A tyrosine, set in a helical stretch with two tryptophans, is the landmark of this site on the STAS/SEC14 domain-containing protein from Cytophagales. The binder is a nanobody (VHH).

Target sequence: MQDTFSNKIVNIGYDAKLQIMRINYKGFGVSELYREAVTKSFEIAYKYLCNRWLITQAEFRGVSPQDSHWLTNEWGPYIAAKYKEKGIARRKTAVVKADNVFTDYIAEKVAEGLQNSEECQFFDNEEAALAWLLA

Starting nanobody: EVQLVESGGGLVQAGGSLRLSCAASGSRIRFVDRRWYRQAPGKQRELVASIDIFGDTKYVDSVKGRFTISRDNAENTLYLQMNSLKPEDTAVYYCWDYDLPWSPKDYWGQGTQVTVSS

Modelled complex:
């Protein structure tokens, strides 16, 4: 794992062997922690021109409707434009579902909002997610 | 609240150089999209140079090779190095900052006058 970042809710890094971003959630918190996690994830991914993302242990209980709106209507389109300018392939994001149904629902709503900016799919386990992400 | 303050303007002879600075204060400013605009008397405000949160730069054709945008993220300061100045560069120069991670809105400085005499 290269160029790692951590805060109270997330561990982030670039997996150079698989050439993927790994975002592992370990809790939830206020909007500032979530937006920091999103921003740092893209900073690292852009450095490596990485368009394949694996999100695990998705814990979105602290994600507000305002955070969702920001991600889908402000941040997502901005980053998609930057990827297009660099000629980087459209982002693929695999989300390993949490056991909590409420958390899965929120993650799915965020993914629906991002459909214009990326391709996003949900999986029950990491093995299936990686098979899809690396295909 | 983000505040932007430009400095470094003034009167300079054609062929001379100036370095503009834009200090940003009052917020957690990280990874922002930052630009210099200028407005000449009787003209509309135009983009001069930009640097995005990843460090990619763009310039209007009339200043390419003469102006260099740069930033110091540790000091929250944006710079514009202006070389080989021409009378046509005479304008009020404004910095612009987009605080996307915290509050998706733009901020403008008050402007600094650059006057290039022949």
């Amino acid at each position: 794992m290269q160029d790692t970042f951590s805060n109270k809710i997330v561990n982030i890094g670039y997996d150079a062997k698989l050439q993927i971003m790994r975002i592992n959630y370990k809790g939830f918190g206020v909007s500032e922690l979530y937006r920091e996690a999103v921003t740092k994830s893209f900073e690292i991914a852009y450095k490596y021109l990485c368009n394949r993302w694996l999100i695990t242990q998705a814990e979105f209980r602290g994600v507000s409707p305002q955070d969702s709106h920001w991600l889908t209507n402000e941040w997502g389109p901005y980053i998609a434009a930057k990827y297009k300018e660099k000629g980087i392939a459209r982002r693929k994001t695999a989300v390993v579902k949490a056991d909590n149904v409420f958390t899965d629902y929120i993650a799915e709503k965020v993914a629906e909002g991002l459909q214009n900016s990326e391709e996003c799919q949900f999986f029950d386990n990491e093995e299936a997610a990686l098979a899809w992400l690396l295909a | 609240e983000v505040q932007l303050v430009e400095s470094g303007g003034g009167l300079v002879q054609a062929g001379g150089s100036l370095r503009l600075s834009c200090a940003a204060s009052g917020s957690r400013i990280r990874f922002v999209d930052r630009r210099w605009y200028r407005q000449a008397p009787g003209k509309q405000r135009e983009l001069v140079a930009s640097i995005d949160i990843f460090g990619d730069t763009k310039y209007v054709d009339s200043v390419k090779g003469r102006f260099t945008i740069s930033r110091d993220n540790a000091e929250n300061t944006l710079y514009l190095q202006m070389n080989s100045l021409k009378p046509e560069d005479t304008a009020v120069y404004y910095c612009w900052d987009y605080d996307l991670p915290w509050s998706p809105k733009d901020y403008w400085g008050q402007g600094t006058q650059v006057t290039v005499s022949s």

Every structure and outcome here comes from computational prediction, with nothing measured in an assay. Each variant is compared with the working design, the best one up to that point. The starting nanobody has no reliable placement on the target, so its contacts cannot be assigned.

## Variant 1: W102K

Lysine replaces the nanobody's W102, a CDR3 residue with no assignable partners. The edit is predicted to be neutral and is not kept. The placement remains uncertain, so the tie says little about this position.

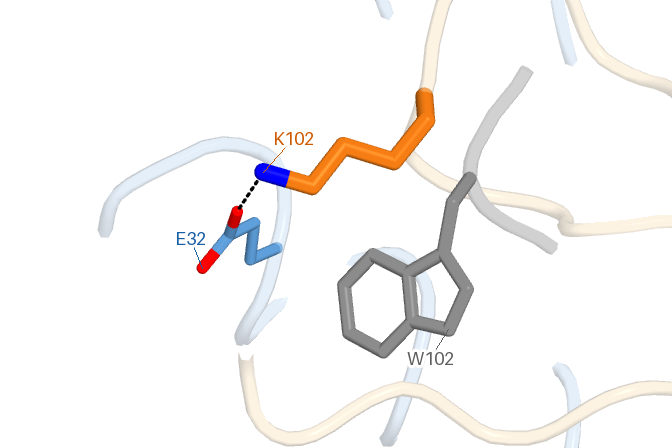
W102K near target E32, with the old side chain in gray, the new one in orange and the target in blue. Only one of the repeated predictions is pictured each time, with dashes for its possible hydrogen bonds; only those that persist from model to model count as bonds in the text.

## Variant 2: I53K

In CDR2, hydrophobic I53, also without defined contacts, becomes a charged lysine. The variant ranks worse, and the starting design stays. Neither model settles on the target, so contacts cannot explain the drop.

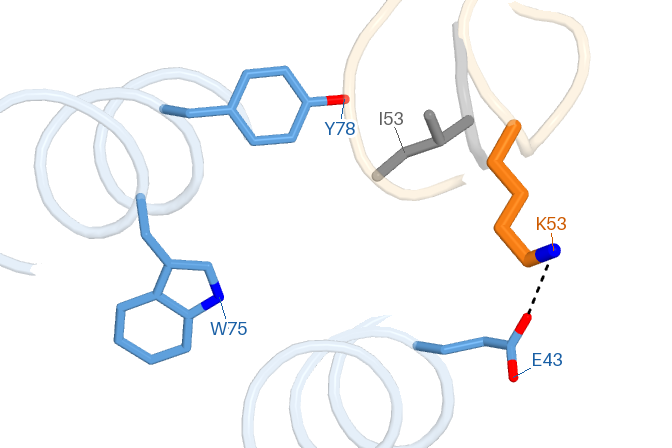
I53K beside target E43, W75 and Y78.

## Variant 3: P101L

Leucine takes the place of CDR3's P101, whose partners are likewise unknown. Predicted affinity rises, and this becomes the working design. The nanobody now adopts a defined position, with L101 lying against target R35 and W70 and making a backbone hydrogen bond to R35. Removing the proline ring probably lets the loop take a shape that fits this surface.

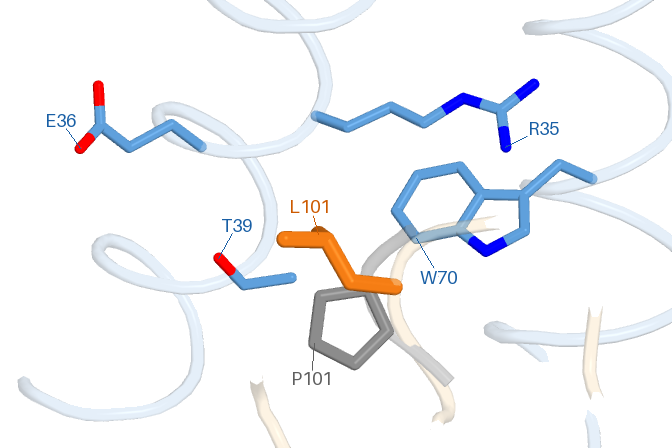
P101L with target R35, E36, T39 and W70.

## Variant 4: F54V

F54 in CDR2, which nestles among target E43, Y46, I79 and K82, is shortened to valine. This is predicted to destabilize the complex greatly, so F54 stays. The nanobody can no longer be placed reliably. A small branched side chain probably cannot span the surface that the ring covers.

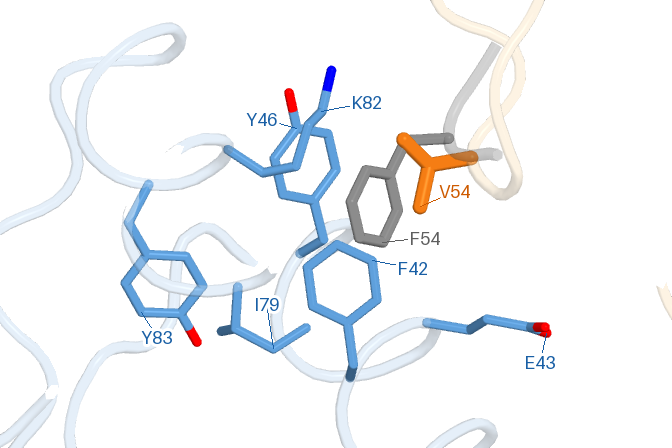
F54V among target F42, E43, Y46, I79, K82 and Y83.

## Variant 5: D52L

Leucine replaces CDR2's D52, which rests against target K82 and forms a salt bridge with it. Predicted affinity falls sharply, and the edit is discarded. The model gives no trustworthy arrangement of the complex. Leucine is similar to aspartate in shape but uncharged, which points to the lost charge pairing as the cause.

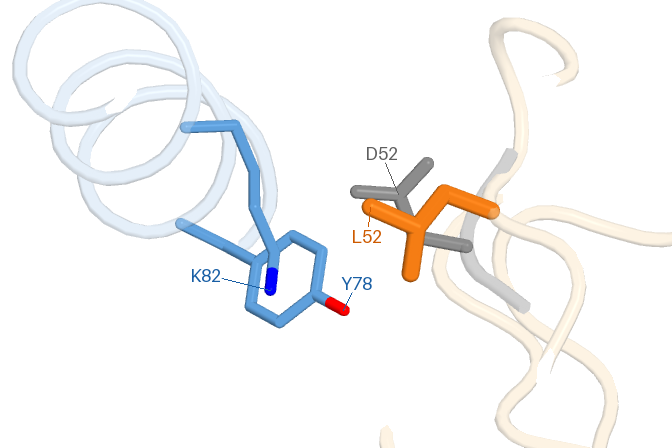
D52L next to target Y78 and K82.

## Variant 6: S103G

S103 in CDR3, which has no consistent contact with the target, becomes glycine. The edit is predicted to be beneficial and joins P101L in the working design. G103 only grazes target E74, too little to explain the gain. Glycine may instead allow a backbone turn that suits its neighbors.

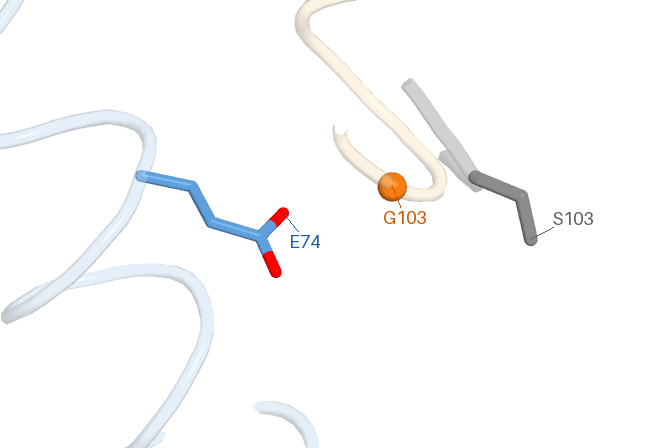
S103G near target E74.

## Variant 7: F54M

Methionine is substituted for the nanobody's F54, now in contact with target Y46, I79 and K82. The variant ranks far worse and is dropped. As with valine, the placement becomes uncertain. Both replacements are hydrophobic, so the position seems to need the broad, rigid face of a ring as well.

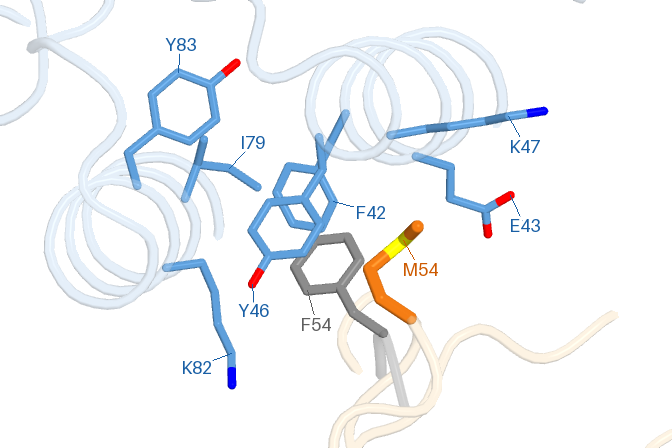
F54M surrounded by target residues including F42, Y46, I79 and K82.

## Variant 8: L101F

The nanobody's L101, which here touches target T39 and makes backbone hydrogen bonds to R35 and W70, becomes phenylalanine. Predicted affinity is about unchanged, and leucine stays.

F101 keeps both bonds and lies along target E32, R35 and E36. Elsewhere, binder V32 gains packing and a backbone hydrogen bond with target Y78, binder I53 trades target Y78 for E43, and binder W102 loses its packing against target R35. These gains and losses plausibly cancel.

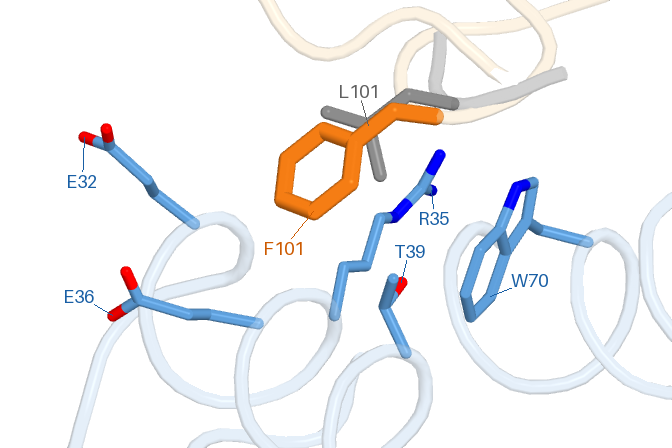
L101F with target E32, R35, E36, T39 and W70.

## Variant 9: I53T

Threonine replaces the nanobody's I53, which sits against the rings of target W75 and Y78. The edit is predicted to be deleterious and is not carried forward. T53 forms a hydrogen bond to target E43 but gives up the aromatic contacts. The polar bond apparently does not repay the lost hydrophobic packing.

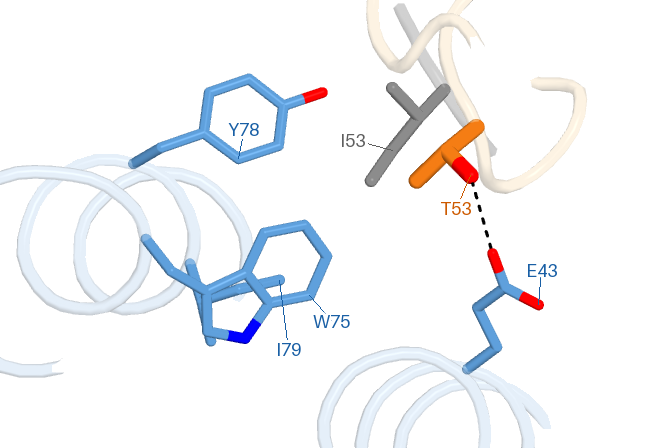
I53T beside target E43, W75, Y78 and I79.

## Variant 10: W102K

Lysine is tried again at binder position 102, where tryptophan now lies across target S31, E32 and R35. Predicted affinity falls, so W102 stays. K102 merely brushes R35, and binder L101 loses its backbone hydrogen bond to target W70. The broad indole probably helps seat the loop. The same edit may have been neutral in the starting design because there was no settled interface to disturb.

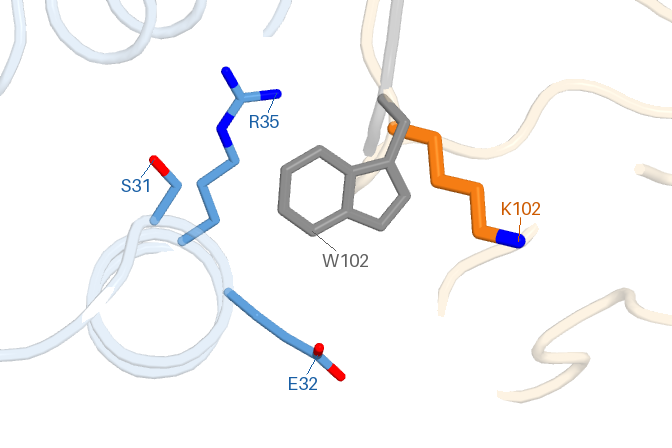
W102K against target S31, E32 and R35.

## Variant 11: L100G

L100 in CDR3 leans on target W75 and Y78 and makes a backbone hydrogen bond to W70. Changing it to glycine is predicted to be strongly deleterious, and leucine is retained. No dependable placement remains. Glycine removes the side chain that covers the aromatic patch and may also loosen the loop.

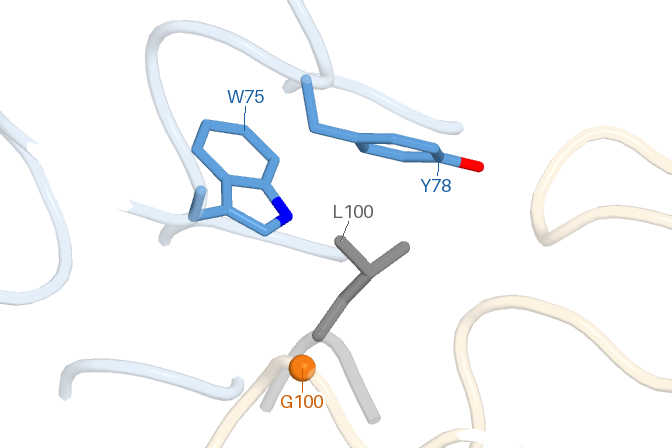
L100G next to target W75 and Y78.

## Variant 12: I53F

The nanobody's I53, in contact with target W75 and Y78, is enlarged to phenylalanine. The variant ranks about level with the working design and is not adopted.

F53 keeps both partners, reaches target T39 and E43, and adds a backbone hydrogen bond to Y78. Binder I29 and L101 gain packing with target E32 and W70 respectively, binder D33 hydrogen-bonds to Y78, and binder K58 is no longer near the like charge of target K82. Preserved aromatic contact may explain why the ring is tolerated, but it is unclear why these additions bring no predicted benefit.

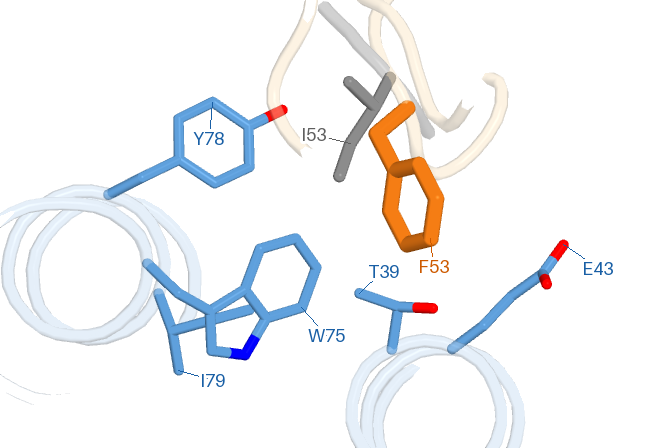
I53F among target T39, E43, W75, Y78 and I79.

## Variant 13: W102D

Aspartate replaces the binder's W102, which covers target S31, E32 and R35. Predicted affinity falls steeply, and the edit is rejected. D102 hardly reaches R35, and the backbone bond from binder L101 to target W70 is lost again. Aspartate may fare worse than lysine because it is shorter and brings negative charge near target E32.

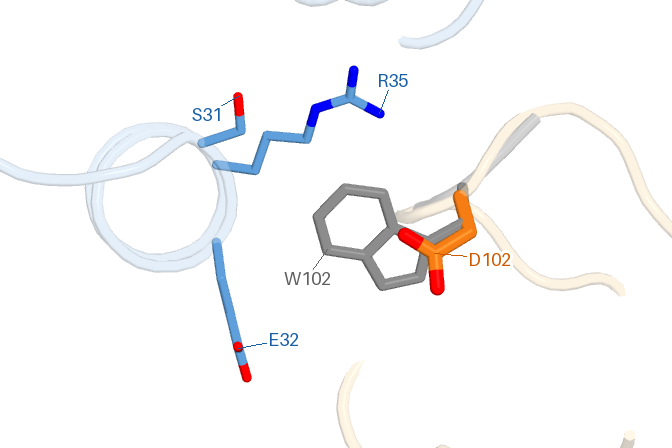
W102D with target S31, E32 and R35.

## Variant 14: I53Y

Tyrosine stands in for the nanobody's I53, the neighbor of target W75 and Y78. The edit is predicted to be neutral, so isoleucine remains. Y53 touches both rings, makes a backbone hydrogen bond to Y78, and both contacts and hydrogen-bonds to target E43. Threonine also bonds to E43 yet ranks worse, which suggests that covering the rings matters more.

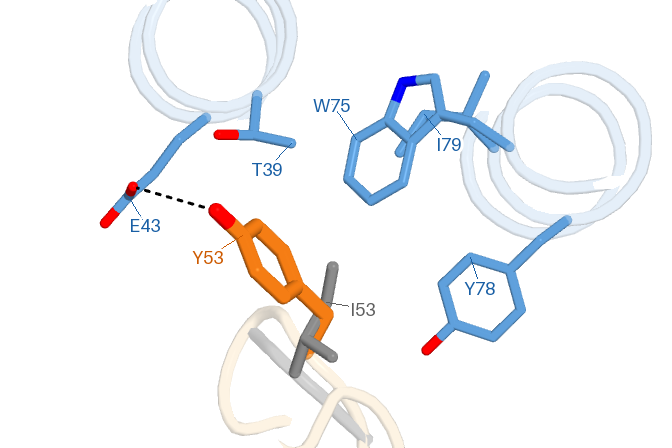
I53Y among target T39, E43, W75, Y78 and I79.

## Variant 15: L100V

The binder's L100, with its side chain on target W75 and Y78 and a backbone bond to W70, is trimmed to valine. This is predicted to destabilize the complex and is not kept.

V100 retains the same partners, while binder R28 gains a salt bridge to target E32 and binder Y98 a hydrogen bond to target E74. The contacts therefore do not explain the loss, though the shorter valine may fit the rings less snugly.

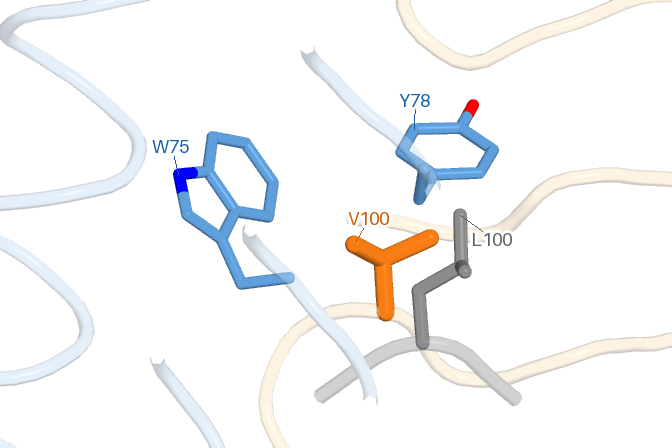
L100V beside target W75 and Y78.

## Variant 16: D33W

D33 in CDR1, which lies against target Y78, becomes tryptophan. The variant ranks far worse, leaving the working design unchanged. The nanobody's position is again unresolved. There may be no room for an indole where binder I53 and L100 already gather around Y78.

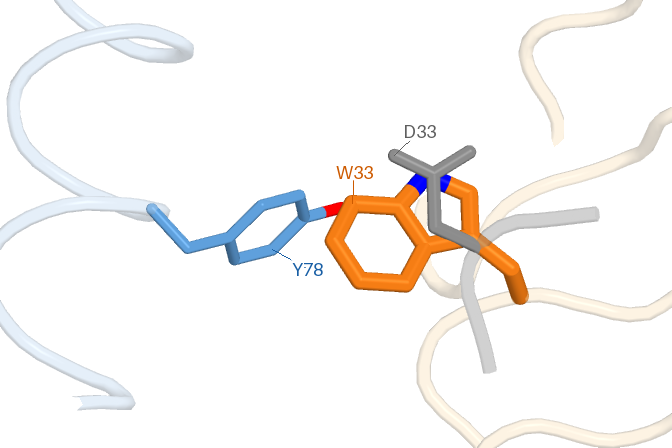
D33W near target Y78.

## Variant 17: F31R

Arginine replaces CDR1's F31, which touches target T39 and E43. The edit is predicted to stabilize the complex and enters the working design.

R31 keeps the T39 contact and forms a salt bridge with E43. Binder D33 also gains a hydrogen bond to target Y78, and binder K58 no longer sits close to target K82. Both of those shifts also accompany the neutral I53F, so the salt bridge is the likelier source of the gain.

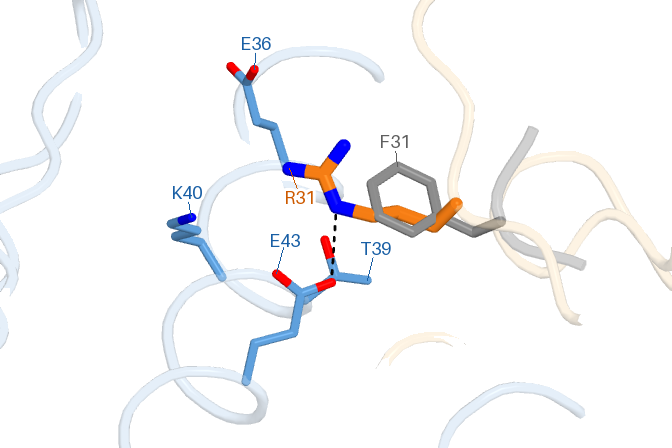
F31R with target E36, T39, K40 and E43.

## Variant 18: L101W

The nanobody's L101, now resting on target R35 with backbone hydrogen bonds to R35 and W70, becomes tryptophan. The edit is predicted to be highly deleterious, and leucine stays. W101 contacts target R35, E36 and T39 and keeps the R35 bond, but the W70 bond disappears, as does the bond from binder D33 to target Y78. Since phenylalanine is tolerated, the larger indole may exceed the available space and shift the loop.

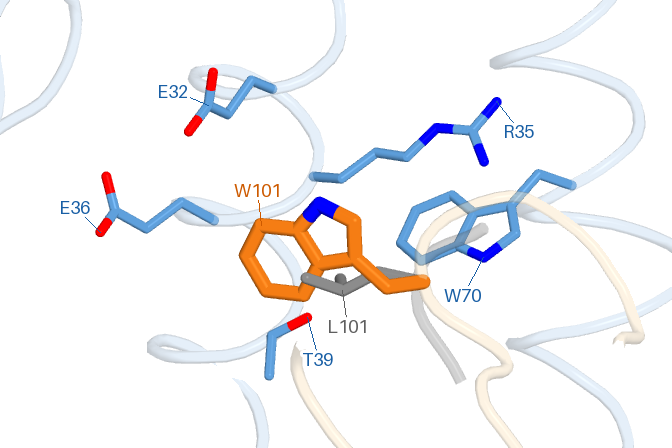
L101W against target E32, R35, E36, T39 and W70.

## The resulting design

The best design overall carries F31R/P101L/S103G. It ranks far better than the start, and its interface is predicted with moderate confidence.

Final nanobody: EVQLVESGGGLVQAGGSLRLSCAASGSRIRRVDRRWYRQAPGKQRELVASIDIFGDTKYVDSVKGRFTISRDNAENTLYLQMNSLKPEDTAVYYCWDYDLLWGPKDYWGQGTQVTVSS

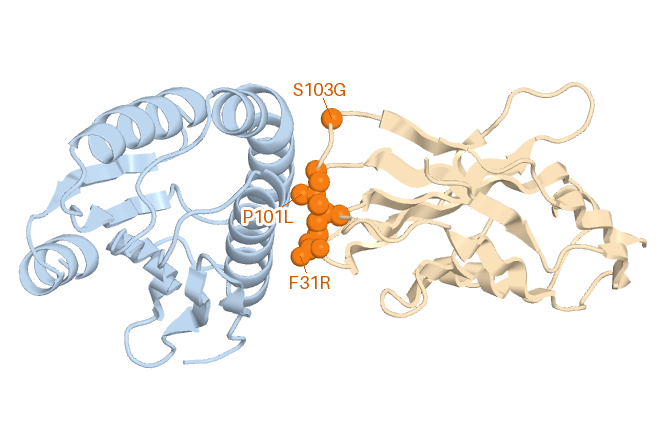
The whole final complex, with the target in pale blue, the binder in pale orange and the side chains changed by F31R/P101L/S103G as orange spheres.

## What this target wants

The predictions favor hydrophobic cover for target W75 and Y78, supplied by binder L100 and I53. Leucine is preferred to valine or glycine at 100. Position 53 accepts isoleucine, phenylalanine or tyrosine, whereas threonine and lysine rank worse. Binder 54 favors phenylalanine over valine or methionine against target E43, Y46, I79 and K82.

In CDR3, the models favor backbone hydrogen bonds to target R35 and W70, with leucine or phenylalanine at binder 101, tryptophan at 102 and glycine at 103.

Around this core, they favor complementary polar groups: binder R31 with target E43, binder D52 with target K82, and the small binder D33 with target Y78. The final model also pairs binder D56, K58 and P104 with target Y46, E85 and E74 respectively, although no variant tests them.

The predictions argue against shrinking the core side chains, replacing D52 with leucine, placing tryptophan at 33 or 101, keeping proline at 101, or exchanging W102 for a charged residue.